The starting design was a 79-residue helical minibinder against the mobilization protein MobC from Enterobacterales, and it sat on the target through its second and third helices. Every structure and outcome here came from computation, and none was measured in an experiment.

Target sequence (possibly a single domain): MAARRFFTQMEVDDVKENLEKLPDLSSQRMTRRDVLEHLKETIVMLSREKGYSTEDIKSAMDAMNFNFSEKSIADIIRKEAGDKKRRTKKDKEGIV

Starting binder: MSESEEERRRRELLRELERRFEEYKREVREILAGNPRLARQIDRNMDRAARRFVRRGPRRFEGFLEIAAVLIDILRALS

This is the structural model for those sequences.
Amino acid sequence: MAARRFFTQMEVDDVKENLEKLPDLSSQRMTRRDVLEHLKETIVMLSREKGYSTEDIKSAMDAMNFNFSEKSIADIIRKEAGDKKRRTKKDKEGIV
Amino acid sequence: MSESEEERRRRELLRELERRFEEYKREVREILAGNPRLARQIDRNMDRAARRFVRRGPRRFEGFLEIAAVLIDILRALS
């Protein structure tokens, strides 16, 4: 029962460290599903935090023969911004 | 004319980004060693894209490398 919770914190820290050292990706620790989830998170991060347009993201992906449509990329960004978060992005934090 | 510190930092950043770009191209070649036609196509496309992003500035080039790193991980998982 407690073993599952014991591992989650170390897994999070390990992922963060690996992301900082992405110049050499020879180890194959991630499943196919985990890799697709990682791509989604990176697309959203580039769009929301660094202000990349959908066109820029598509251009970079096309260079490596990942031919996703602009619609698919936009859908990924919209899905992660989903329910409530898109409201926050639009309004800016103008709270009293 | 003395070179500004900002220009020197910019040159050093671009050199570092170029080194990482060459490492990523090498990784792609290793992953796709069994498909050399595809590896050459991607190498050529990466060169073309990198030139476009470099012209827009080091931040754009850095962003391209961040996406490329993730895509390399995907290529490894798929191959």
């Amino acid at each position: 029962m407690a073993a599952r919770r014991f591992f989650t914190q170390m897994e999070v820290d390990d992922v963060k460290e690996n992301l900082e050292k992405l110049p050499d990706l020879s180890s194959q620790r991630m499943t196919r599903r985990d890799v697709l989830e990682h791509l989604k998170e990176t697309i959203v991060m580039l769009s929301r935090e660094k202000g990349y347009s959908t066109e820029d993201i598509k251009s970079a992906m096309d260079a490596m023969n990942f031919n996703f449509s602009e619609k698919s990329i936009a859908d990924i960004i919209r899905k992660e911004a989903g329910d409530k978060k898109r409201r926050t992005k639009k309004d800016k934090e103008g709270i009293v | 004319m003395s070179e500004s510190e900002e220009e020197r930092r910019r040159r050093e950043l671009l050199r570092e980004l170029e080194r990482r770009f060459e490492e990523y191209k090498r990784e792609v070649r290793e992953i796709l060693a069994g498909n050399p036609r595809l590896a050459r196509q991607i190498d050529r496309n990466m060169d073309r894209a990198a030139r476009r992003f470099v012209r827009r500035g080091p931040r754009r080039f850095e962003g391209f490398l961040e996406i490329a790193a993730v895509l390399i991980d995907i290529l490894r998982a798929l191959s």

On binder helix 3, Ile67, Leu71, Ile74 and Leu75 covered a hydrophobic surface that included target Leu39, Leu46, Met61, Met64 and Phe66. Helix 2 lay alongside, with binder Ile42 and Met46 against target Met64. Binder Arg56 and Arg60 formed salt bridges with target Asp56, and binder Glu66 with target Lys50.

## Variant 1

The first mutations put glycine in place of Ile42 and Leu78, and leucine in place of Ile74. Ile42 had rested on target Met64 and Asn65, and Ile74 on target Val35, Leu39 and Phe66, while Leu78 grazed target Arg32.

The variant ranked far lower than the start and could not be placed reliably. Glycine removes packing surface and destabilizes helices, a plausible cause, though the mutations were not separated.

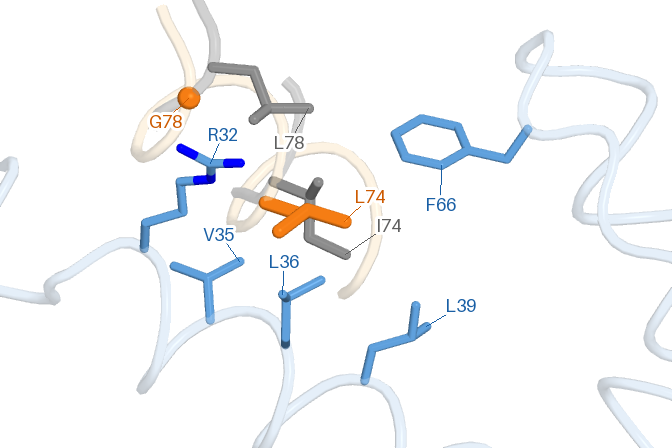
Leucine in place of Ile74 and glycine in place of Leu78, overlaid on the earlier pose, with old side chains gray, new ones orange and target residues, including Val35 and Phe66, blue. The close-ups each come from a single predicted structure, whose polar contacts are dashed; the text goes by what most predictions agree on, which may be fewer bonds.

## Variant 2

Next came arginine in place of Glu27, aspartate in place of Gln41 and histidine in place of Asn45. Glu27 had no lasting contact, Gln41 brushed target Asn65, and Asn45 lay against target Ala63.

This came out behind the start in the prediction. No dependable pose emerged, but aspartate's poor helix propensity may have contributed.

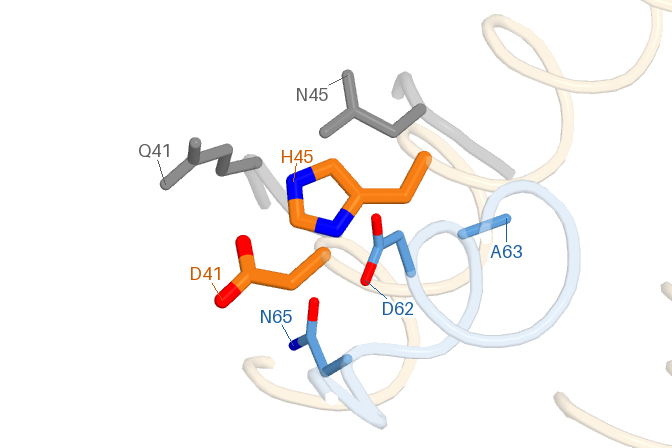
Histidine in place of Asn45 and aspartate in place of Gln41, near target Asp62, Ala63 and Asn65.

## Variant 3

Helix 3 received tryptophan in place of Ile67 and methionine in place of Ala68. Ile67 had nestled against target Leu46, Ile57 and Ala60, while Ala68 just reached target Met64.

The design ranked lower, leaving the start ahead. Its placement was uncertain, perhaps because the larger side chains crowded a closely fitting surface.

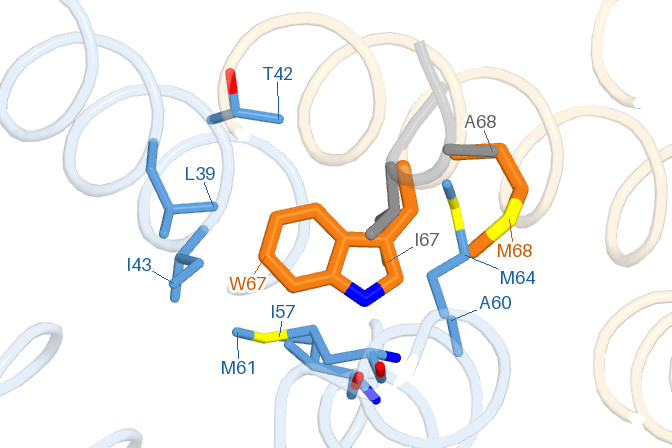
Tryptophan in place of Ile67 and methionine in place of Ala68, overlaid on the earlier pose near target Ile57, Ala60 and Met64.

## Variant 4

This variant had isoleucine in place of Tyr24, which lacked a steady target contact, and leucine in place of Ile67, which touched target Leu46, Ile57 and Ala60.

It came out far ahead in the prediction and became the best design so far. The pose shifted, with Leu67 meeting target Thr42, Leu46, Ala60 and Met61. Binder Phe53 reached target Tyr52, and binder Arg60 hydrogen-bonded to the backbone of target Lys50 and Gly51, although binder Glu66 lost its salt bridge. Leucine branches farther from the backbone than isoleucine and may have seated the helix better, but the mutation at 24 could also have mattered.

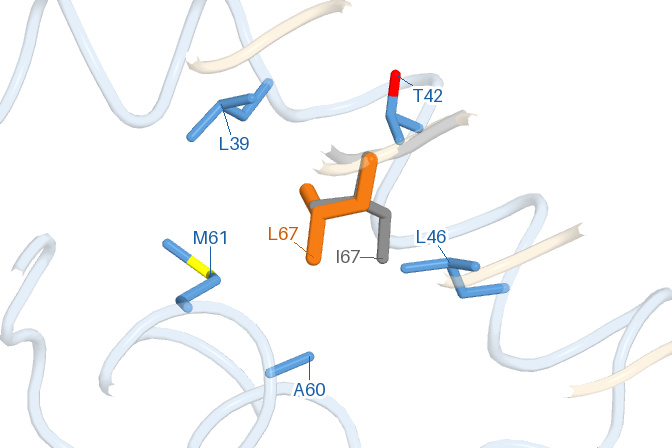
Leucine in place of Ile67 near target Thr42, Leu46 and Met61, with the old binder overlaid on the new pose.

## Variant 5

The mutations were tyrosine in place of Arg59, threonine in place of Arg60 and valine in place of Glu66. Arg59 had skimmed target Glu49 and Lys50, Arg60 had engaged target Lys50 through Tyr52, and Glu66 had leaned on target Met45.

The ranking hardly moved, so none was kept. Thr60 retained a backbone hydrogen bond to target Tyr52 and Val66 still met target Met45, suggesting that the original charges were dispensable.

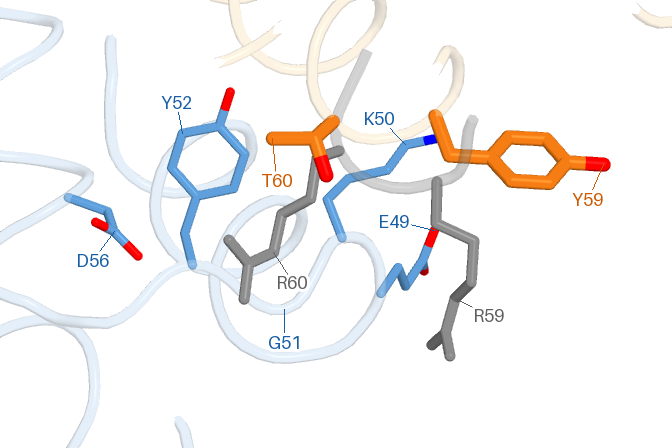
Threonine in place of Arg60 and tyrosine in place of Arg59, beside target Lys50, Gly51 and Tyr52.

## Variant 6

Tyrosine went in place of Ile42, which contacted target Met64 and Asn65, and arginine in place of Leu75, which covered target Phe66.

The prediction put this behind variant 4. Tyr42 hydrogen-bonded to target Asn65, and Arg75 to the backbone of target Met64 and Asn65. Those bonds may not have repaid the cost of stripping water from polar groups beside a hydrophobic patch.

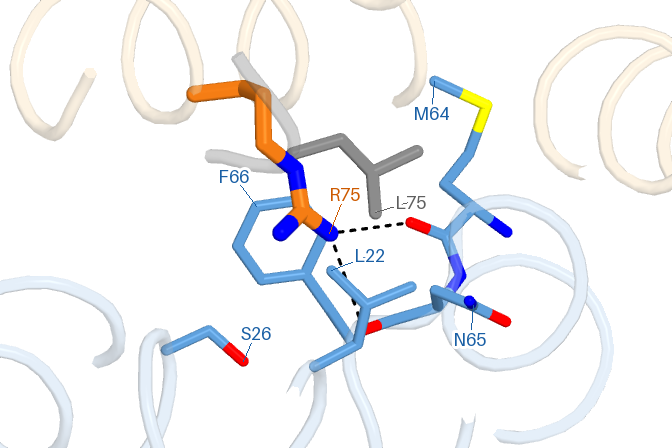
Arginine in place of Leu75, near target Met64, Asn65 and Phe66.

## Variant 7

Here serine stood in place of Arg59 and leucine in place of Ile72. Arg59 had only brushed target Glu49 and Lys50, whereas Ile72 sat against target Met64.

The pair ranked higher and was carried forward. Ser59 made glancing contact with target Lys50, as did Leu72 with target Met64, and binder Arg56 lost its salt bridge to target Asp56. The contacts did not explain the gain.

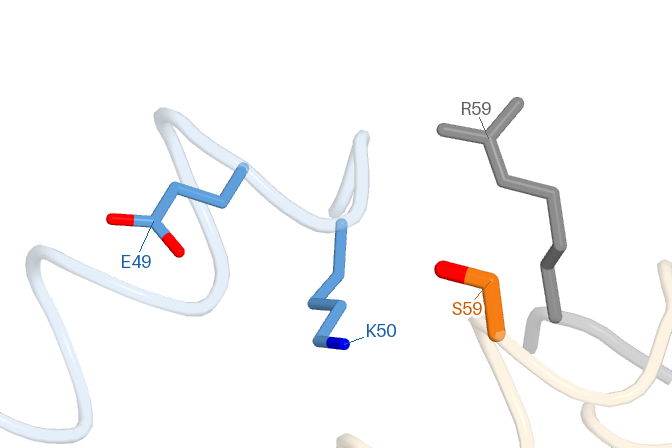
Serine in place of Arg59, beside target Glu49 and Lys50.

## Variant 8

This combined methionine in place of Asn45, phenylalanine in place of Met46 and histidine in place of Leu78. Asn45 and Met46 had shared target Ala63, Met46 also touched target Met64, and Leu78 grazed target Met30.

It fell far behind variant 7 in the prediction, without a trustworthy pose. A rigid ring at 46 may have fitted less well than flexible methionine.

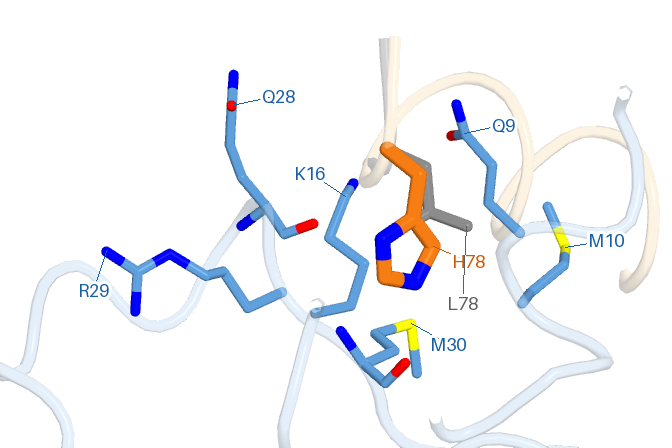
Histidine in place of Leu78, overlaid on the earlier pose near target Gln28, Arg29 and Met30.

## Variant 9

Alanine was put in place of both Arg60, which engaged target Lys50 through Tyr52, and Leu71, which lay among target Leu39, Met64 and Phe66.

The result ranked far lower. The pose moved, Ala60 kept only its backbone bond to target Tyr52, and Ala71 no longer reached target Leu39. Since threonine had been tolerated at 60, underfilling the hydrophobic surface at 71 seemed the likelier cause.

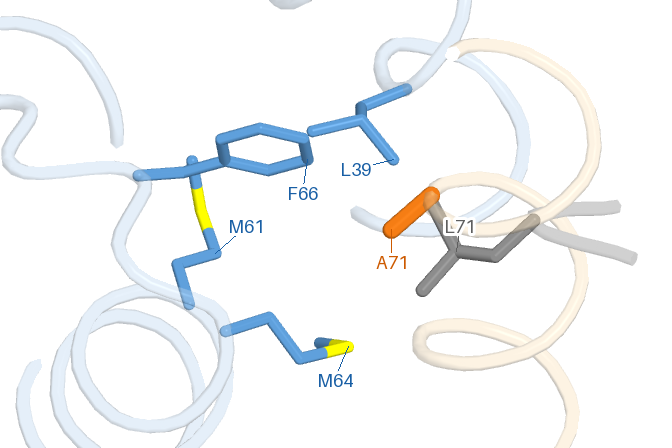
Alanine in place of Leu71, facing target Leu39, Met61, Met64 and Phe66.

## Variant 10

The binder took arginine in place of Glu22, which had no regular target partner, and lysine in place of Arg52, which lightly touched target Ser59.

It finished about level with variant 7 and was set aside. Lys52 hydrogen-bonded to target Ser59, but competition from water probably left that bond worth little.

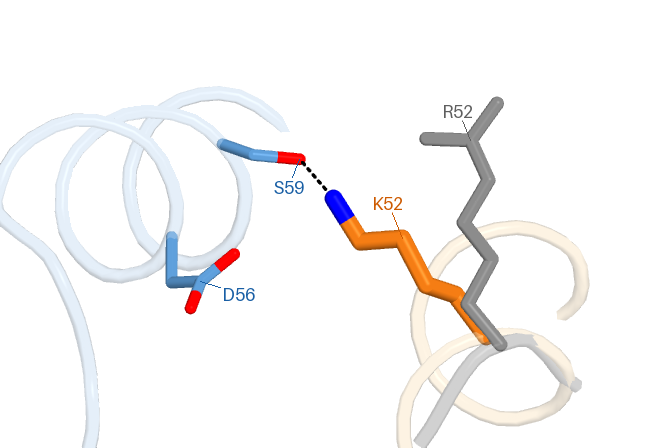
Lysine in place of Arg52 near target Asp56 and Ser59, with the old binder overlaid on the new pose.

## Variant 11

Alanine went in place of Val54, and methionine in place of both Leu71 and Ala77. Val54 had no stable contact, Leu71 touched target Leu39, Met64 and Phe66, and Ala77 scarcely reached target Met30.

Coming out ahead in the prediction, this became the best design so far. Met71 traded target Leu39 for target Met61 while keeping its other partners, and Met77 settled against target His38. The wider packing may have helped, though no mutation was tested alone.

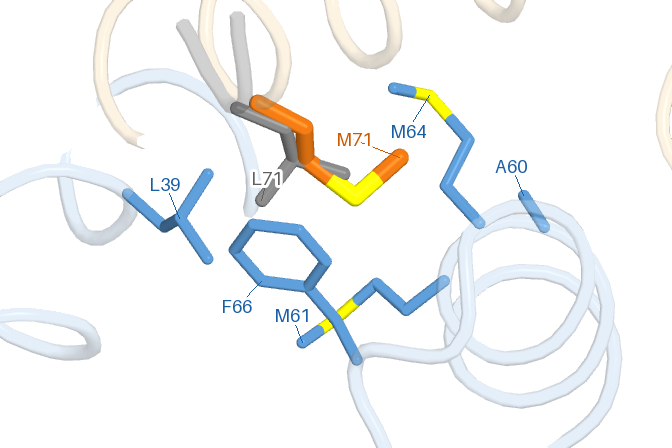
Methionine in place of Leu71, among target Leu39, Met61, Met64 and Phe66.

## Variant 12

This paired alanine in place of Arg60, still against target Lys50 through Tyr52, with glutamine in place of Leu78, now resting on target Met30.

The rank was essentially unchanged, and neither was retained. Gln78 grazed target Gln28, Ala60 preserved the backbone bond to target Tyr52, and binder Arg56 regained its salt bridge. This strengthened the suspicion that position 71 had caused the drop in variant 9.

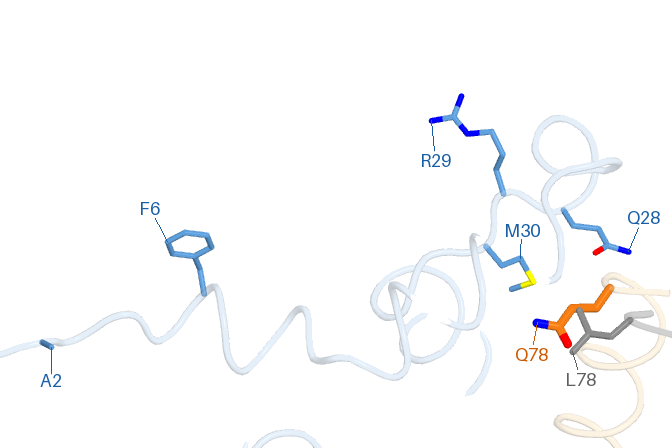
Glutamine in place of Leu78, near target Gln28, Arg29 and Met30.

## Variant 13

Leucine was tried in place of Arg56, then without a steady contact, and tryptophan in place of Phe64. Binder Phe64 had covered target Ala60 and bonded through its backbone to target Tyr52.

The variant ranked lower than variant 11. Trp64 kept both interactions and added target Ala63, while Leu56 found no partner, so the contacts left the decline unexplained.

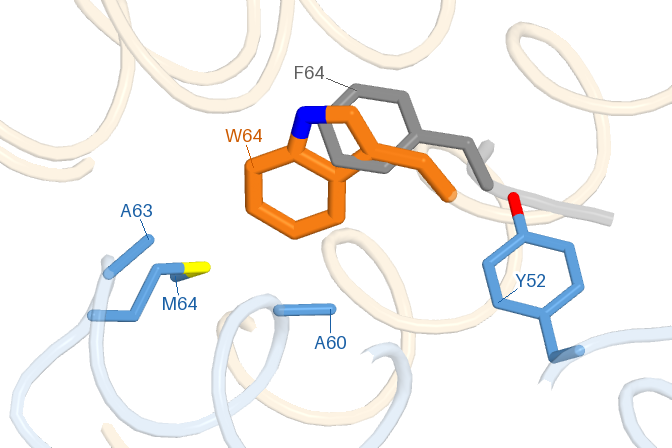
Tryptophan in place of Phe64, near target Tyr52, Ala60 and Ala63.

## Variant 14

The mutations were tyrosine in place of both Phe53 and Glu62, and isoleucine in place of Gly63. Phe53 had touched target Tyr52, Asp56 and Ala60, Glu62 had a salt bridge to target Lys50, and Gly63 skimmed target Leu46, Lys50 and Tyr52.

This landed far behind in the prediction. Tyr53 hydrogen-bonded to target Asp56 and Ser59, Tyr62 had no lasting partner, and Ile63 pressed on target Tyr52 and Asp56. The pose shifted and binder Arg60 lost its hydrogen bonds, possibly because bulk at 63 pushed the helix off the target loop.

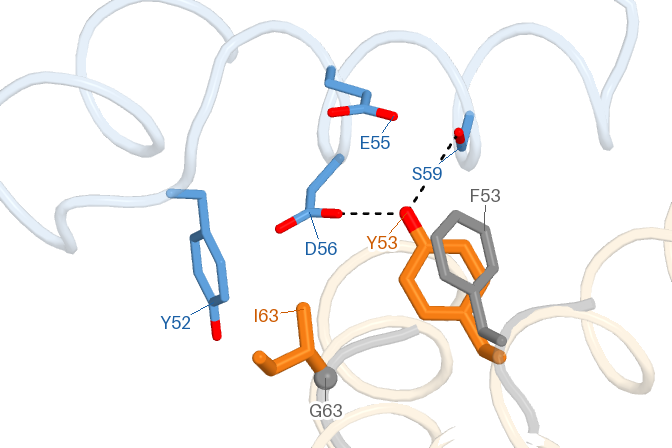
Tyrosine in place of Phe53 and isoleucine in place of Gly63 near target Tyr52, Asp56 and Ser59, with the old binder overlaid on the new pose.

## Variant 15

Alanine in place of Met71 accompanied methionine in place of Leu75. Met71 had covered target Met61, Met64 and Phe66, and Leu75 had met target Phe6, Phe7 and Phe66.

The combination ranked far lower. Ala71 lost target Met61, Met75 exchanged target Phe6 for target Met64, and binder Ile74 and Met77 left target His38. Once again, alanine looked too small for position 71.

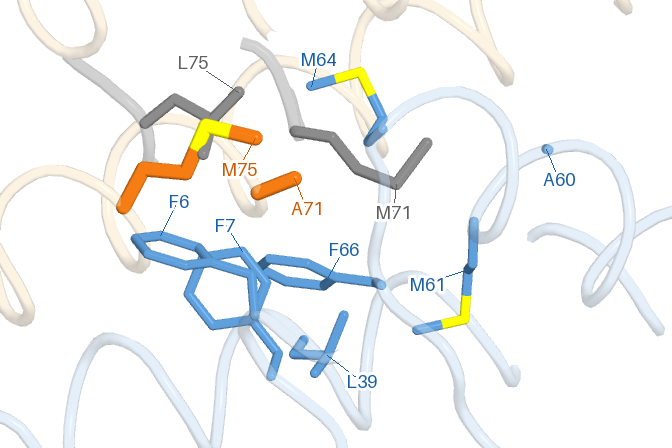
Alanine in place of Met71 and methionine in place of Leu75, near target Phe7, Met61, Met64 and Phe66.

## Variant 16

Leucine returned in place of Met71, which touched target Met61, Met64 and Phe66, alongside glutamine in place of Leu78, which touched target Met30.

The prediction was a near tie, so variant 11 stayed. Leu71 met target Leu39, Met64 and Phe66, while Gln78 made only light contacts. Either leucine or methionine apparently served at 71, hinting that variant 11 owed its gain to its other mutations.

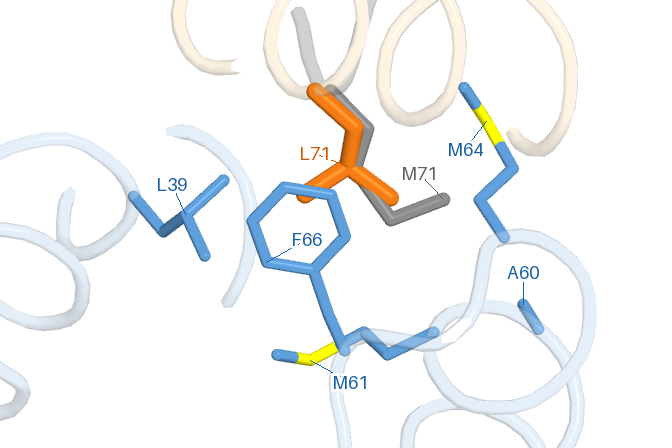
Leucine in place of Met71, among target Leu39, Met61, Met64 and Phe66.

## Variant 17

Tryptophan was introduced in place of Met46, which lay on target Met64, and methionine in place of Glu62, the salt-bridge partner of target Lys50.

The design came out far behind in the prediction. In a shifted pose, Trp46 hydrogen-bonded to the backbone of target Ala63 and Met62 touched target Leu19. Binder Met71 lost target Met61, and binder Ile74 lost target Met30 and His38. The large ring may have displaced the binder, though the missing salt bridge could also have counted.

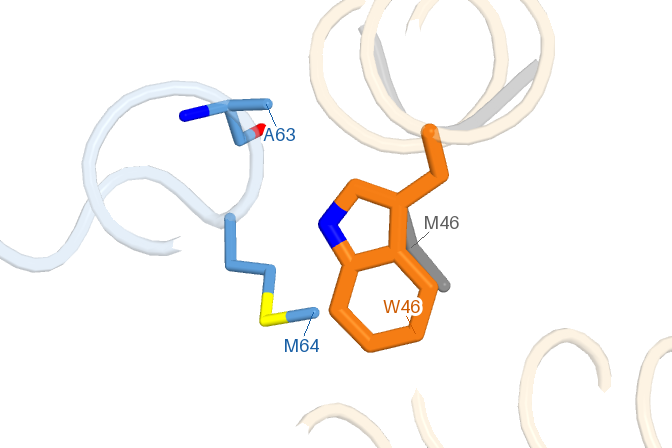
Tryptophan in place of Met46 near target Ala63 and Met64, with the old binder overlaid on the new pose.

## Variant 18

This variant carried tyrosine in place of Arg60, beside target Lys50 through Tyr52, and tryptophan in place of Met71, against target Met61, Met64 and Phe66.

Its rank was far lower. Tyr60 stayed on the same stretch, while Trp71 bonded to the backbone of target Met64 but lost target Met61. Binder Met46 and Ile74 also lost packing, suggesting that tryptophan was too bulky for the middle of the interface.

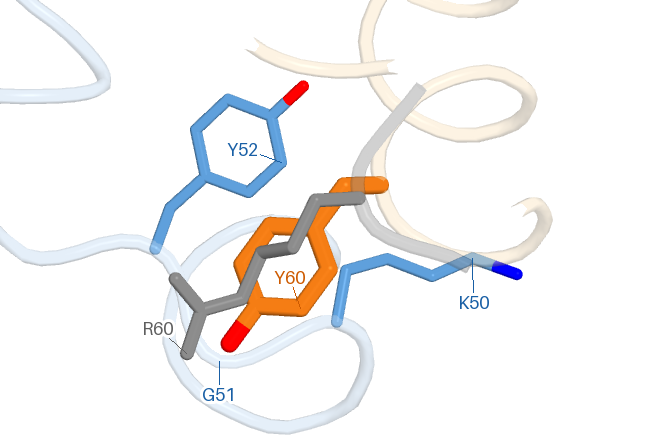
Tyrosine in place of Arg60, beside target Lys50, Gly51 and Tyr52.

## Variant 19

Threonine went in place of Arg60, which engaged target Lys50 through Tyr52, and serine in place of Val70, which leaned on target Leu39.

The variant ranked about the same and was not adopted. Thr60 held the backbone bond to target Tyr52, Ser70 hydrogen-bonded to target Thr42, and binder Met71 picked up target Leu39, perhaps compensating for the missing valine.

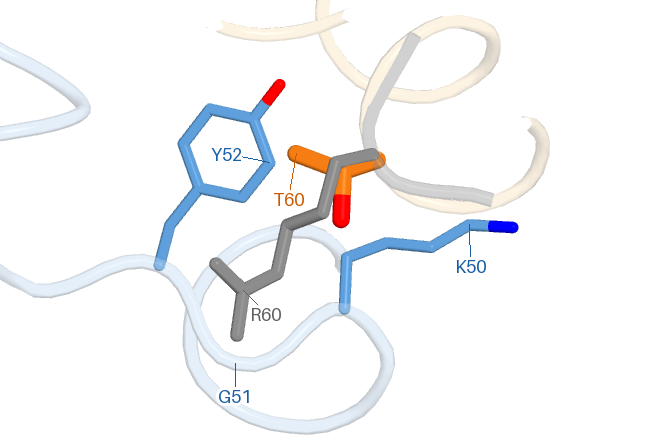
Threonine in place of Arg60, beside target Lys50, Gly51 and Tyr52.

## The resulting design

Variant 11 was the best overall and ranked far higher than the start. It carried isoleucine in place of Tyr24, alanine in place of Val54, serine in place of Arg59, leucine in place of Ile67 and Ile72, and methionine in place of Leu71 and Ala77.

Final binder: MSESEEERRRRELLRELERRFEEIKREVREILAGNPRLARQIDRNMDRAARRFARRGPSRFEGFLELAAVMLDILRMLS

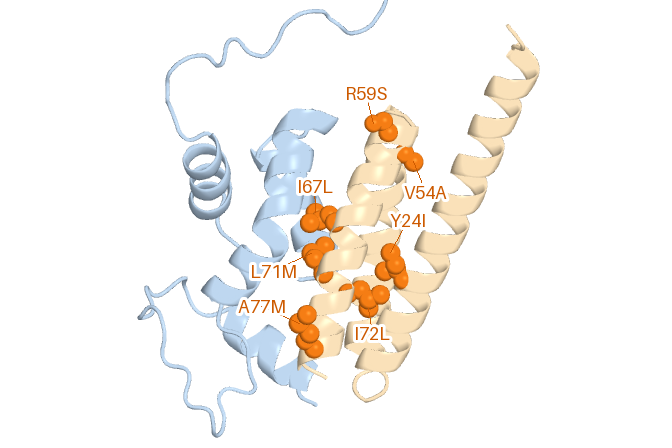
The final complex, with the target pale blue, the binder pale orange and side chains that differ from the start as orange spheres.

The predictions favored a stripe of medium-sized hydrophobic side chains on binder helix 3: leucine at 67 against target Leu46 and Met61, leucine or methionine at 71 against target Met64 and Phe66, then binder Ile74, Leu75 and Met77. Binder Ile42 and Met46 flanked target Met64, while binder Phe53 and Phe64 covered target Ala60. Binder position 60 accepted arginine, threonine or alanine, each keeping the backbone bond to target Tyr52, and positions 70 and 78 tolerated serine and glutamine, respectively.

Because mutations came in groups, what to avoid remained an inference. The predictions disfavored binders with alanine at 71, aromatic rings at 42 or 46, tryptophan at 64, 67 or 71, bulk at 63, arginine at 75, or glycine replacing helical contact residues. Overall, they favored snug hydrophobic packing over extra hydrogen bonds or salt bridges.